# A minibinder against a polyketide cyclase from Mycobacteriaceae

The starting design is a 68-residue minibinder whose three helices follow a long, acidic loop. Its target is a polyketide cyclase from Mycobacteriaceae.

Target sequence: MTVQGTFAFVAHCQADAATVMDVLDDVDNWPSWARPLLLQAQWERWGEGQPGGVGAVRRLGAWPVFIRELILTRDAGGHTYTVISPAVFSHYLGSVTIAESPDGGVEVEWRIAFTPKRPAMAPVLRAMLRTTISGLLQRLVATAERRAQGARV

Starting design: VRAIDDDGDDDDDDPDDFRFFVRFGRYFYEYGDDDDSDDDFIEFLEKFGDEHPDESGLVERFLRKIRR

Computed backbone of the complex, before any changes:
């Protein structure tokens, strides 16, 4: 029997969707704002037309432990990705979705759906992912807001 | 940041122990294997708790969830 977990976090961001996507695409700079959740980040492979396009692979973490993620879809309103290493998931889908807020700015949702290879790992993987994703989302929206403010100066 | 569409009663986990996940991740990197047995994972998690007594509370919480 395969165990599947799913959860999402949402945050408001005063910047626009393009700024959020710029921060997401700028993977080499993730450590500057995502610390201590990760210390090293880089594109191993660019995708179609740009870094972060379809087929891109990002490597994130802190030596010697890294996660490698493959971008599955990308457009102006977000991207989806899967984990290609480490091999602890039989299925994984990460989704970042950006929608305009009626009050200005955007709402950024980060959703995870996963199936662990070993069902007993599910509580540990779920807790780790919830901690990491909520922290990344909070830092992402804060960074996008700072980048937008800096651009106006 | 607010959580939405959670699929269980594990919402009251307080996983702000990022230290635990860093330590366990490194331990799993060094000593983990790809055997598909849940019993081997349970045994592995128990061994981690024995070797890291300061994390034994979280280890026992995870073991309780796994056995549920």
């Amino acid at each position: 029997m395969t165990v599947q977990g799913t959860f999402a976090f949402v945050a408001h961001c005063q910047a626009d969707a393009a700024t959020v996507m710029d921060v997401l695409d700028d993977v080499d700079n993730w450590p500057s704002w995502a610390r201590p959740l990760l210390l090293q980040a880089q594109w191993e492979r660019w995708g179609e037309g740009q870094p972060g396009g379809v087929g891109a692979v990002r490597r994130l973490g802190a030596w010697p432990v890294f996660i490698r993620e493959l971008i599955l879809t990308r457009d102006a309103g977000g991207h989806t990705y899967t984990v290609i290493s480490p091999a602890v998931f039989s299925h994984y889908l990460g989704s970042v979705t950006i929608a305009e807020s009626p009050d200005g700015g955007v709402e950024v949702e980060w959703r995870i759906a996963f199936t662990p290879k070993r069902p007993a790992m599910a509580p540990v993987l779920r807790a780790m992912l919830r901690t990491t994703i909520s922290g990344l989302l909070q830092r992402l929206v804060a960074t996008a807001e700072r980048r937008a403010q800096g651009a106006r100066v | 940041v607010r959580a939405i569409d959670d699929d269980g009663d594990d919402d009251d986990d307080d996983p702000d122990d990022f230290r635990f996940f860093v330590r366990f991740g490194r331990y799993f990197y060094e000593y983990g294997d790809d055997d598909d047995s849940d019993d081997d994972f349970i045994e592995f998690l128990e061994k981690f708790g024995d070797e890291h007594p300061d994390e034994s509370g979280l280890v026992e919480r995870f073991l309780r969830k796994i056995r549920r």

All structures and binding effects here are computed, and none of these binders has been made or assayed.

The binder's first residues lie along a target strand, forming backbone hydrogen bonds with its Ala8 and Val10. Binder Phe21, Phe24, Phe28, Phe41 and Phe62 cover a nonpolar helical surface that runs from target Ala120 to Met128. Aspartates in the binder's opening loop pair with target Arg111, Arg126 and Arg130.

Every mutation is in the binder. Each variant is built from and compared with the working design, the best one up to that point.

## Ala3 to Glu, Ile4 to Val, Gly25 to Ala

In the opening loop, Ala3 touches target Phe9, and Ile4 meets target Ala8, Val10 and Glu109. Gly25, in the first helix, grazes target Val65.

The variant scores above the starting design and becomes the working design. Glu3 adds a salt bridge to target Arg130, while Val4 keeps the backbone bond to target Ala8 and Ala25 remains peripheral. The new charge pair may explain the gain, though its contribution is not isolated.

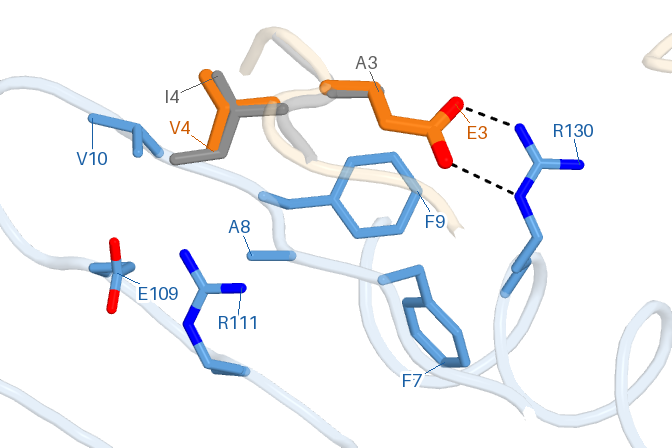
Ile4 to Val and Ala3 to Glu near target Ala8, Phe9, Val10 and Arg130, with old side chains gray, new ones orange and target residues blue. These views use one predicted model apiece and draw its polar contacts as dashes; some don't hold up in repeat predictions, and the text doesn't count them.

## Val4 to Ile, Phe28 to Tyr, Gly32 to Leu

Val4 holds the target strand, and Phe28 in the first helix rests against target Val88 and Met121. Loop residue Gly32 has no lasting partner.

The calculation disfavors this set, and it is dropped. Ile4 loses the backbone bond to target Ala8, Tyr28 loses target Val88, and Leu32 only brushes the surface. Since Ile4 makes that bond in the starting design, isoleucine alone is an unlikely explanation.

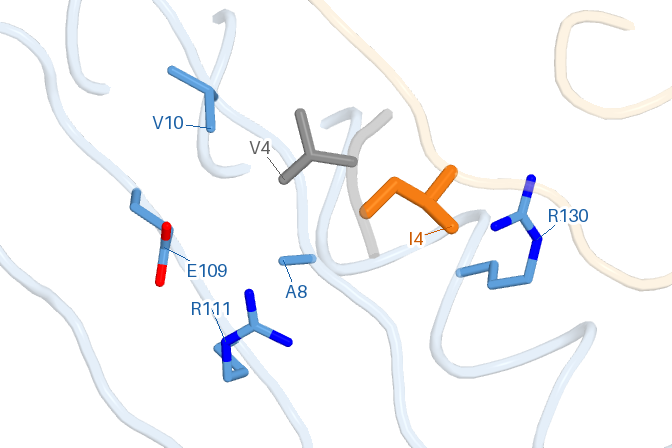
Val4 to Ile beside target Ala8, Val10 and Glu109.

## Asp36 to Ile

Asp36, in the loop before the second helix, forms a salt bridge with target Arg118.

With isoleucine here, the binder is predicted to bind more tightly, and the mutation is kept. Ile36 hydrogen-bonds to the same arginine through its backbone, as binder Asp33 ceases to do, and binder Asp34 reaches target Ala87. The loop may settle into a fit worth more than an exposed salt bridge.

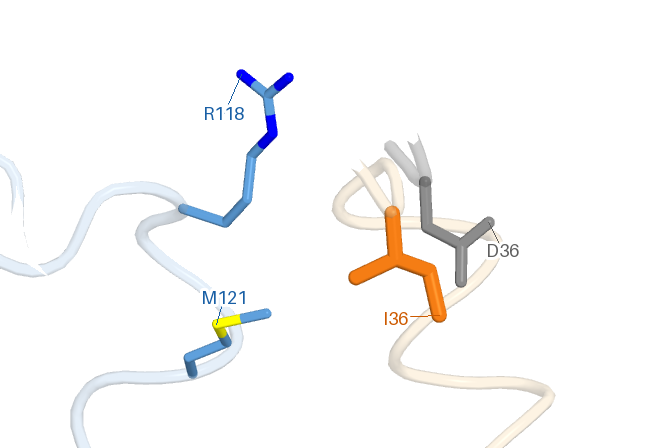
Asp36 to Ile beside target Arg118 and Met121.

## Val4 to Pro, Pro15 to Phe, Phe41 to Ala

Val4 bonds to target Ala8, and Pro15 in the first helix skims target Ala127 and Thr131. Phe41, in the second helix, covers target Ala120, Met121 and Val124.

This variant scores far below the working design and cannot be placed reliably on the target. Proline lacks the amide hydrogen used in strand pairing, and alanine removes a broad nonpolar contact, so either could contribute.

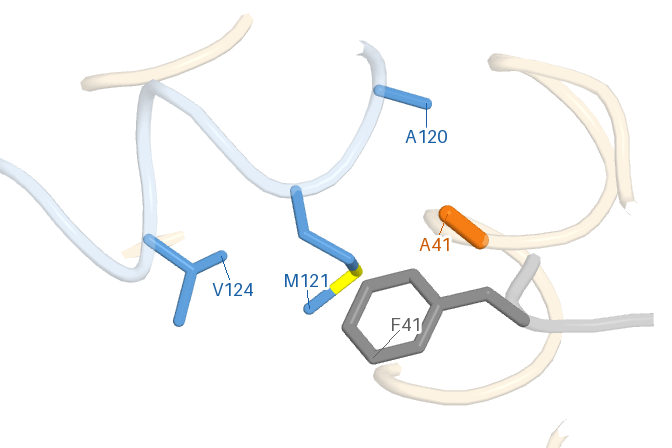
Phe41 to Ala beside target Ala120, Met121 and Val124.

## Asp13 to Val, Tyr29 to His, Phe44 to Leu

Tyr29, in the first helix, lies against target Pro64 and Val65. Neither Asp13 in the opening loop nor Phe44 in the second helix has a consistent target contact.

The calculation favors the variant, and all three mutations carry forward. Val13 nestles against target Phe9, Arg130 and Thr131, His29 keeps the tyrosine's partners, and Leu44 stays off the interface. The valine's nonpolar contact plausibly outweighs the salt bridges that binder Asp14 loses, although the other mutations may share the credit.

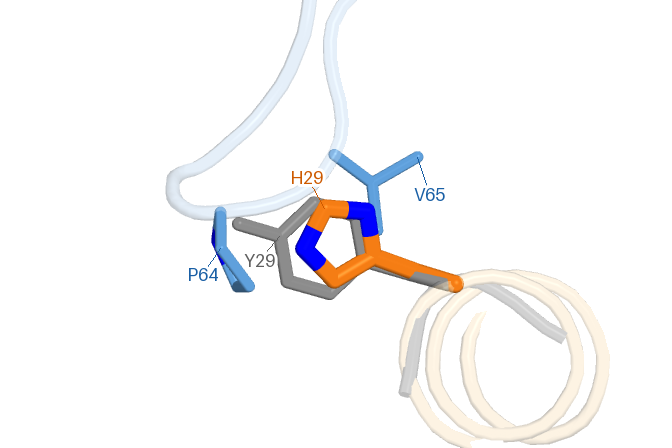
Tyr29 to His beside target Pro64 and Val65.

## Phe21 to Asp, Asp38 to Glu, Phe62 to Arg

Phe21, in the first helix, meets target Ala127, Met128 and Thr131. Asp38, in the second, hydrogen-bonds to the backbone of target Ala120. Phe62, in the third, covers target Pro123, Val124 and Ala127.

Predicted binding is much weaker, and no dependable complex emerges. Charges facing a nonpolar surface are probably costly, and the longer Glu38 may miss the hydrogen bond.

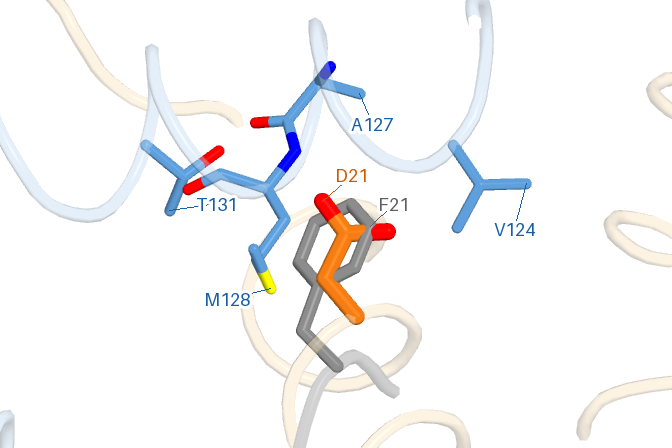
Phe21 to Asp, overlaid on the working design's pose, near target Ala127, Met128 and Thr131.

## Glu3 to Lys, Asp10 to Phe, Ala25 to Ile

Glu3 pairs with target Arg130, and loop residue Asp10 with target Arg126 and Arg130. Ala25 grazes target Val65.

The variant scores below the working design. Lys3 brings a positive charge close to target Arg130, and Phe10 trades the salt bridges for contact with target Ala127. Ile25 now fits against target Val65 and Met128, but the lost charge pairing seems to matter more.

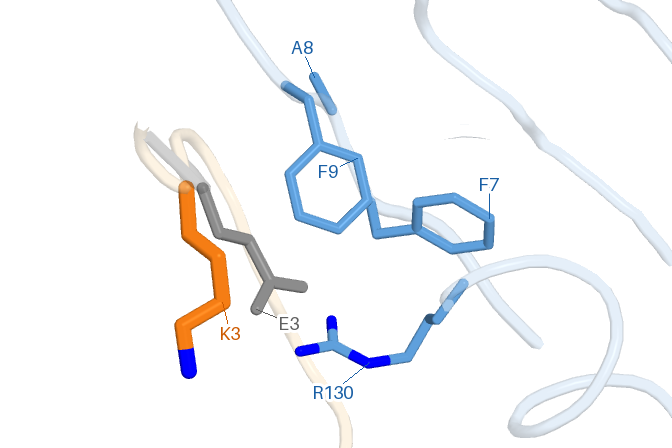
Glu3 to Lys beside target Phe9 and Arg130.

## Phe18 to Glu

Phe18, in the first helix, leans on target Leu37 and Thr131.

This single mutation is strongly disfavored by the calculation. Glu18 keeps those neighbors and even gains a salt bridge to target Arg139, so the contacts alone do not explain the loss. Most likely, the site needs a nonpolar group, and stripping water from a carboxylate costs more than the bridge returns.

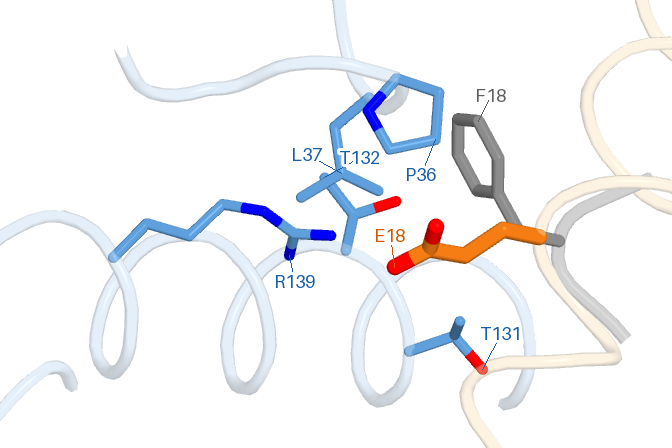
Phe18 to Glu among target Leu37, Thr131 and Arg139.

## Asp5 to His, Phe24 to Tyr, Asp38 to Leu

Loop residue Asp5 pairs with target Arg111, Phe24 in the first helix touches target Val124, and Asp38 bonds to target Ala120.

The result falls far below the working design, with no trustworthy binding geometry. His5 gives up the negative charge and the Leu38 side chain cannot hydrogen-bond. Either might be responsible, as might the hydroxyl of Tyr24.

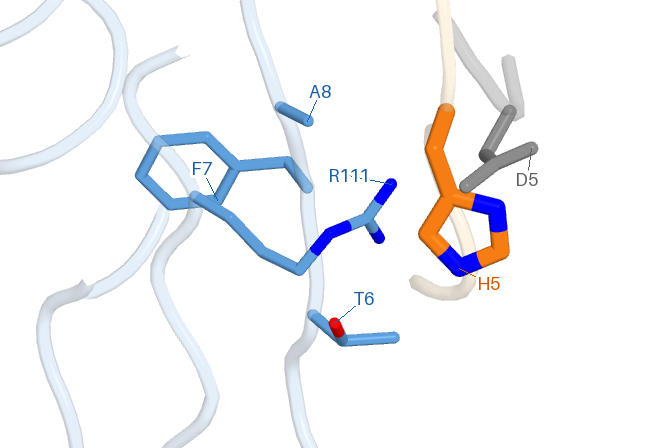
Asp5 to His beside target Ala8 and Arg111.

## Phe21 to Ser

The ring of Phe21 spans target Ala127, Met128 and Thr131.

Serine scores about level with it, and the working design stands. Ser21 retains only target Met128, but binder Asp17, Phe18 and Phe20 pick up target Thr131, Pro36 and Val124, respectively. These neighbors appear to compensate for the missing ring.

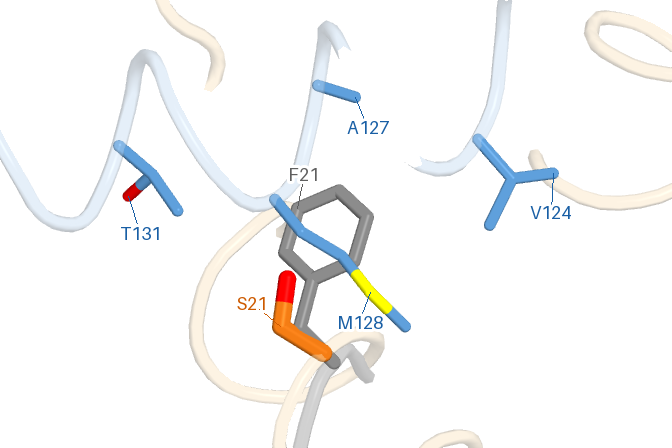
Phe21 to Ser beside target Ala127, Met128 and Thr131.

## Phe62 to Tyr

Phe62 sits over target Pro123, Val124 and Ala127.

Predicted binding is essentially unchanged, so phenylalanine stays. Tyr62 meets the same residues, suggesting that the ring does the work and the hydroxyl is simply tolerated.

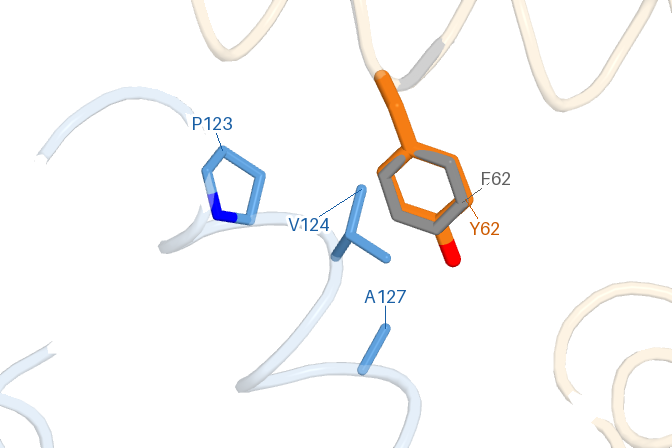
Phe62 to Tyr beside target Pro123, Val124 and Ala127.

## Glu3 to Phe, Phe24 to Val, Leu45 to Glu

Glu3 engages target Phe9 and Arg130. Phe24 rests on target Val124, which binder Leu45 just reaches from the second helix.

The calculation heavily disfavors the variant and leaves its placement uncertain. A lost salt bridge, a smaller side chain at position 24 and a new charge beside nonpolar surface are all possible causes.

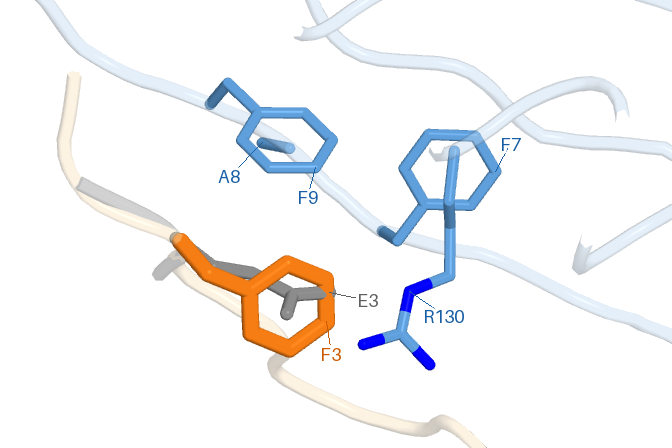
Glu3 to Phe beside target Phe9 and Arg130.

## Asp11 to Gln, His29 to Val, Asp38 to Tyr

The backbone of loop residue Asp11 bonds to target Arg130. His29 touches target Pro64 and Val65, and Asp38 bonds to target Ala120.

This variant is predicted to bind far more weakly and finds no well-defined position. A bulky tyrosine may not fit where the short aspartate meets the target backbone, though the other mutations could also matter.

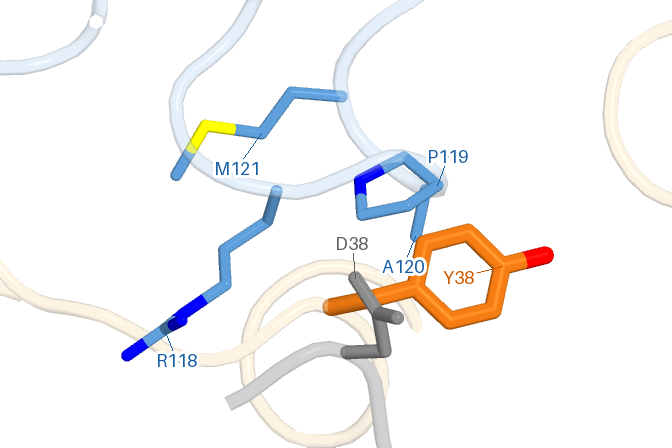
Asp38 to Tyr, overlaid on the working design's pose, near target Pro119 and Ala120.

## Val4 to Lys, Asp10 to Arg, Ile42 to His

Val4 lies on the target strand, Asp10 pairs with target Arg126 and Arg130, and Ile42 in the second helix touches target Ala120.

The combination scores below the working design. Lys4 keeps the strand bond and pairs with target Glu109, but also approaches target Arg111. Arg10 forfeits the salt bridges and His42 loses contact. Together, these costs apparently exceed the gain.

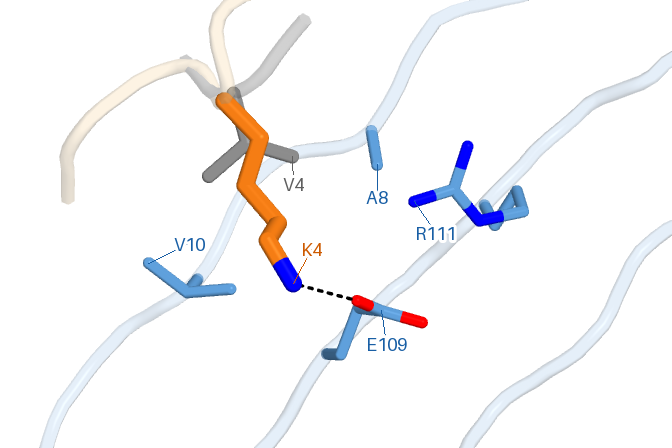
Val4 to Lys near target Ala8, Glu109 and Arg111.

## Pro15 to Lys, Phe28 to Thr, Phe41 to His

Pro15 brushes target Thr131. Phe28 and Phe41 both meet target Met121 and the nonpolar residues around it.

Predicted binding weakens sharply, and the model offers no credible complex. Making both phenylalanine positions more polar probably breaks up the hydrophobic cluster, although neither mutation is examined alone.

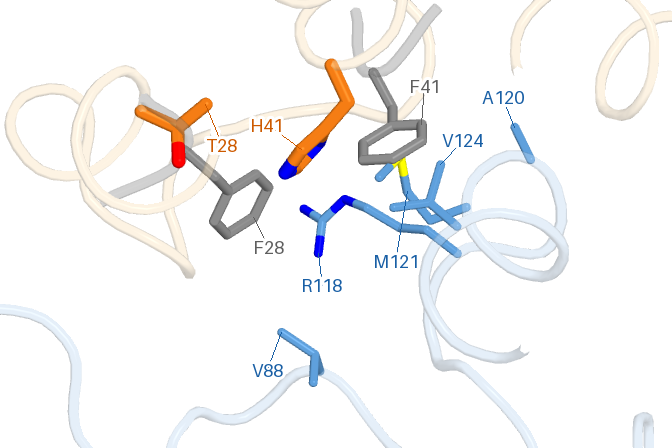
Phe41 to His and Phe28 to Thr around target Val88, Met121 and Val124.

## Asp38 to His

Asp38 touches target Ala120 and hydrogen-bonds to its backbone.

Histidine is disfavored by the calculation. It still touches that alanine but loses the bond, while binder Phe28, Asp34 and Ile42 also give up contacts. The aspartate may therefore position this whole region, which would fit the poor showing of the earlier variants that replace it.

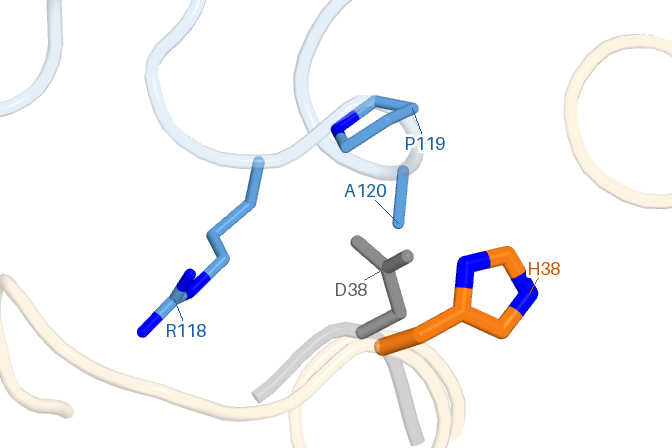
Asp38 to His beside target Arg118, Pro119 and Ala120.

## Asp11 to Ser, Phe21 to Glu, Asp38 to Trp

Asp11 and Asp38 hydrogen-bond to target Arg130 and Ala120, respectively, while Phe21 covers the target helix near its Met128.

The variant scores far below the working design, and its docking is unresolved. Because serine is tolerated at position 21, the added charge or the replacement of Asp38 is a likelier cause than the missing ring.

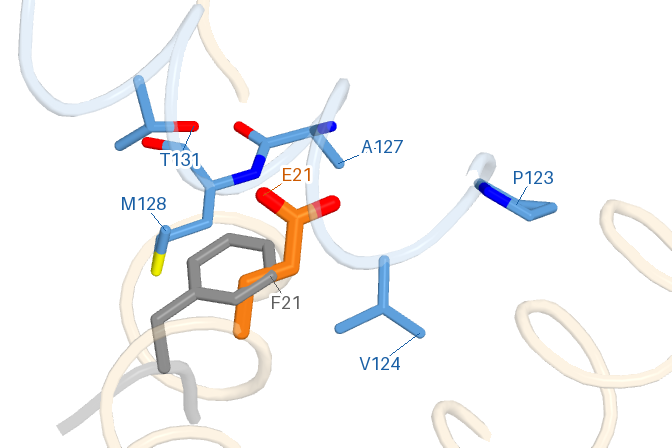
Phe21 to Glu, overlaid on the working design's pose, near target Val124, Ala127 and Met128.

## Glu43 to Arg

Glu43, in the second helix, has no regular partner on the target.

Reversing its charge leaves predicted binding about the same, and the mutation is not adopted. Arg43 also stays clear of the target, which presumably explains the indifference.

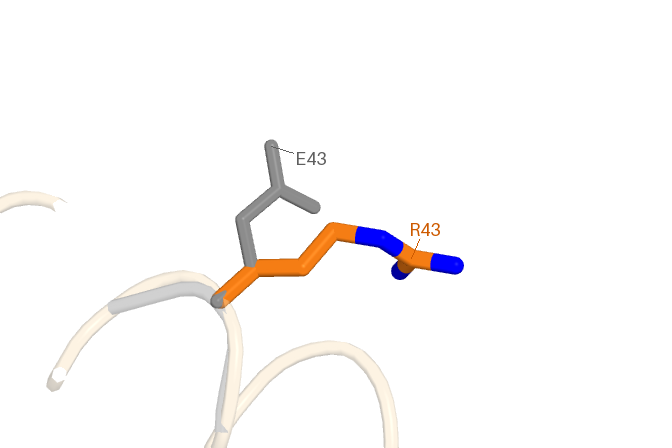
Glu43 to Arg, with no target residue near enough to show.

## Asp5 to Lys, Phe41 to Leu, Ile66 to Tyr

Asp5 pairs with target Arg111, and Phe41 covers target Ala120, Met121 and Val124. Ile66, in the third helix, meets target Ala120 and Pro123.

The calculation strongly disfavors this set and yields no reliable arrangement. Lys5 may repel the arginine, while a smaller Leu41 and a larger Tyr66 may spoil the fit around target Ala120.

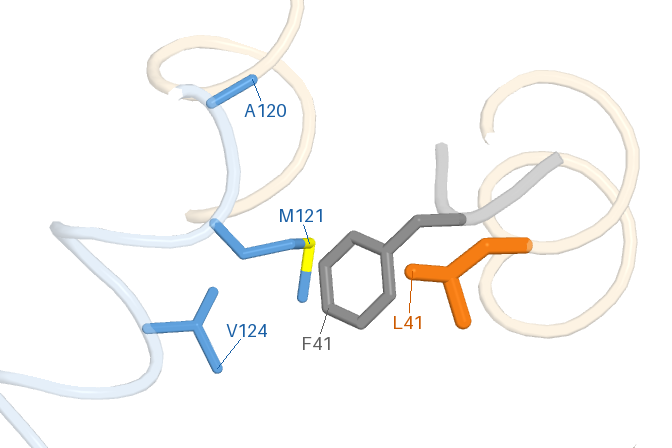
Phe41 to Leu beside target Ala120, Met121 and Val124.

## The final design

The best design carries Ala3 to Glu, Ile4 to Val, Asp13 to Val, Gly25 to Ala, Tyr29 to His, Asp36 to Ile and Phe44 to Leu. It scores far above the starting design, and its interface is predicted with confidence.

Final sequence: VREVDDDGDDDDVDPDDFRFFVRFARYFHEYGDDDISDDDFIELLEKFGDEHPDESGLVERFLRKIRR

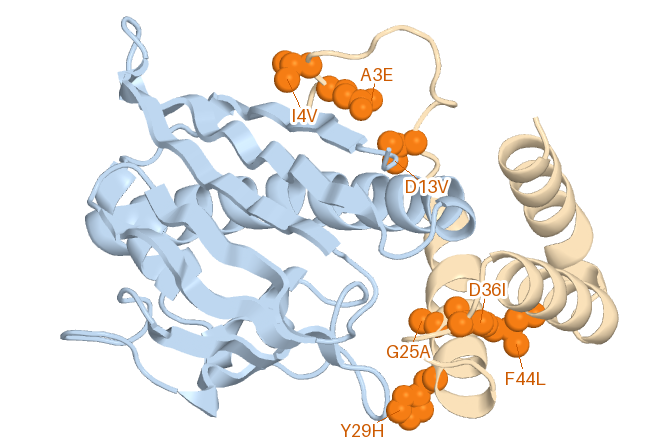
The final complex, with the target pale blue, the binder pale orange and side chains that differ from the start as orange spheres.

## What this target wants from a binder

The predictions favor a nonpolar face against the target helix from Ala120 to Thr131. Binder Phe18 has the clearest individual support, while the case for Phe24, Phe28, Phe41 and Val13 rests on contacts and combined mutations. Binder position 62 accepts phenylalanine or tyrosine, and position 21 tolerates serine.

Around that face, the favored designs pair the backbone of Val4 with target Ala8 and bond the backbone of Ile36 to target Arg118. They keep the short, hydrogen-bonding Asp38 against target Ala120, and acids at binder positions 3, 5 and 10 opposite the target's arginines.

The calculations argue against putting charges on the nonpolar face, placing positive residues beside those arginines, or replacing Asp38 with something larger. A salt bridge is not enough to justify a mutation: predicted binding improves when position 36 gives one up and falls steeply when position 18 gains one.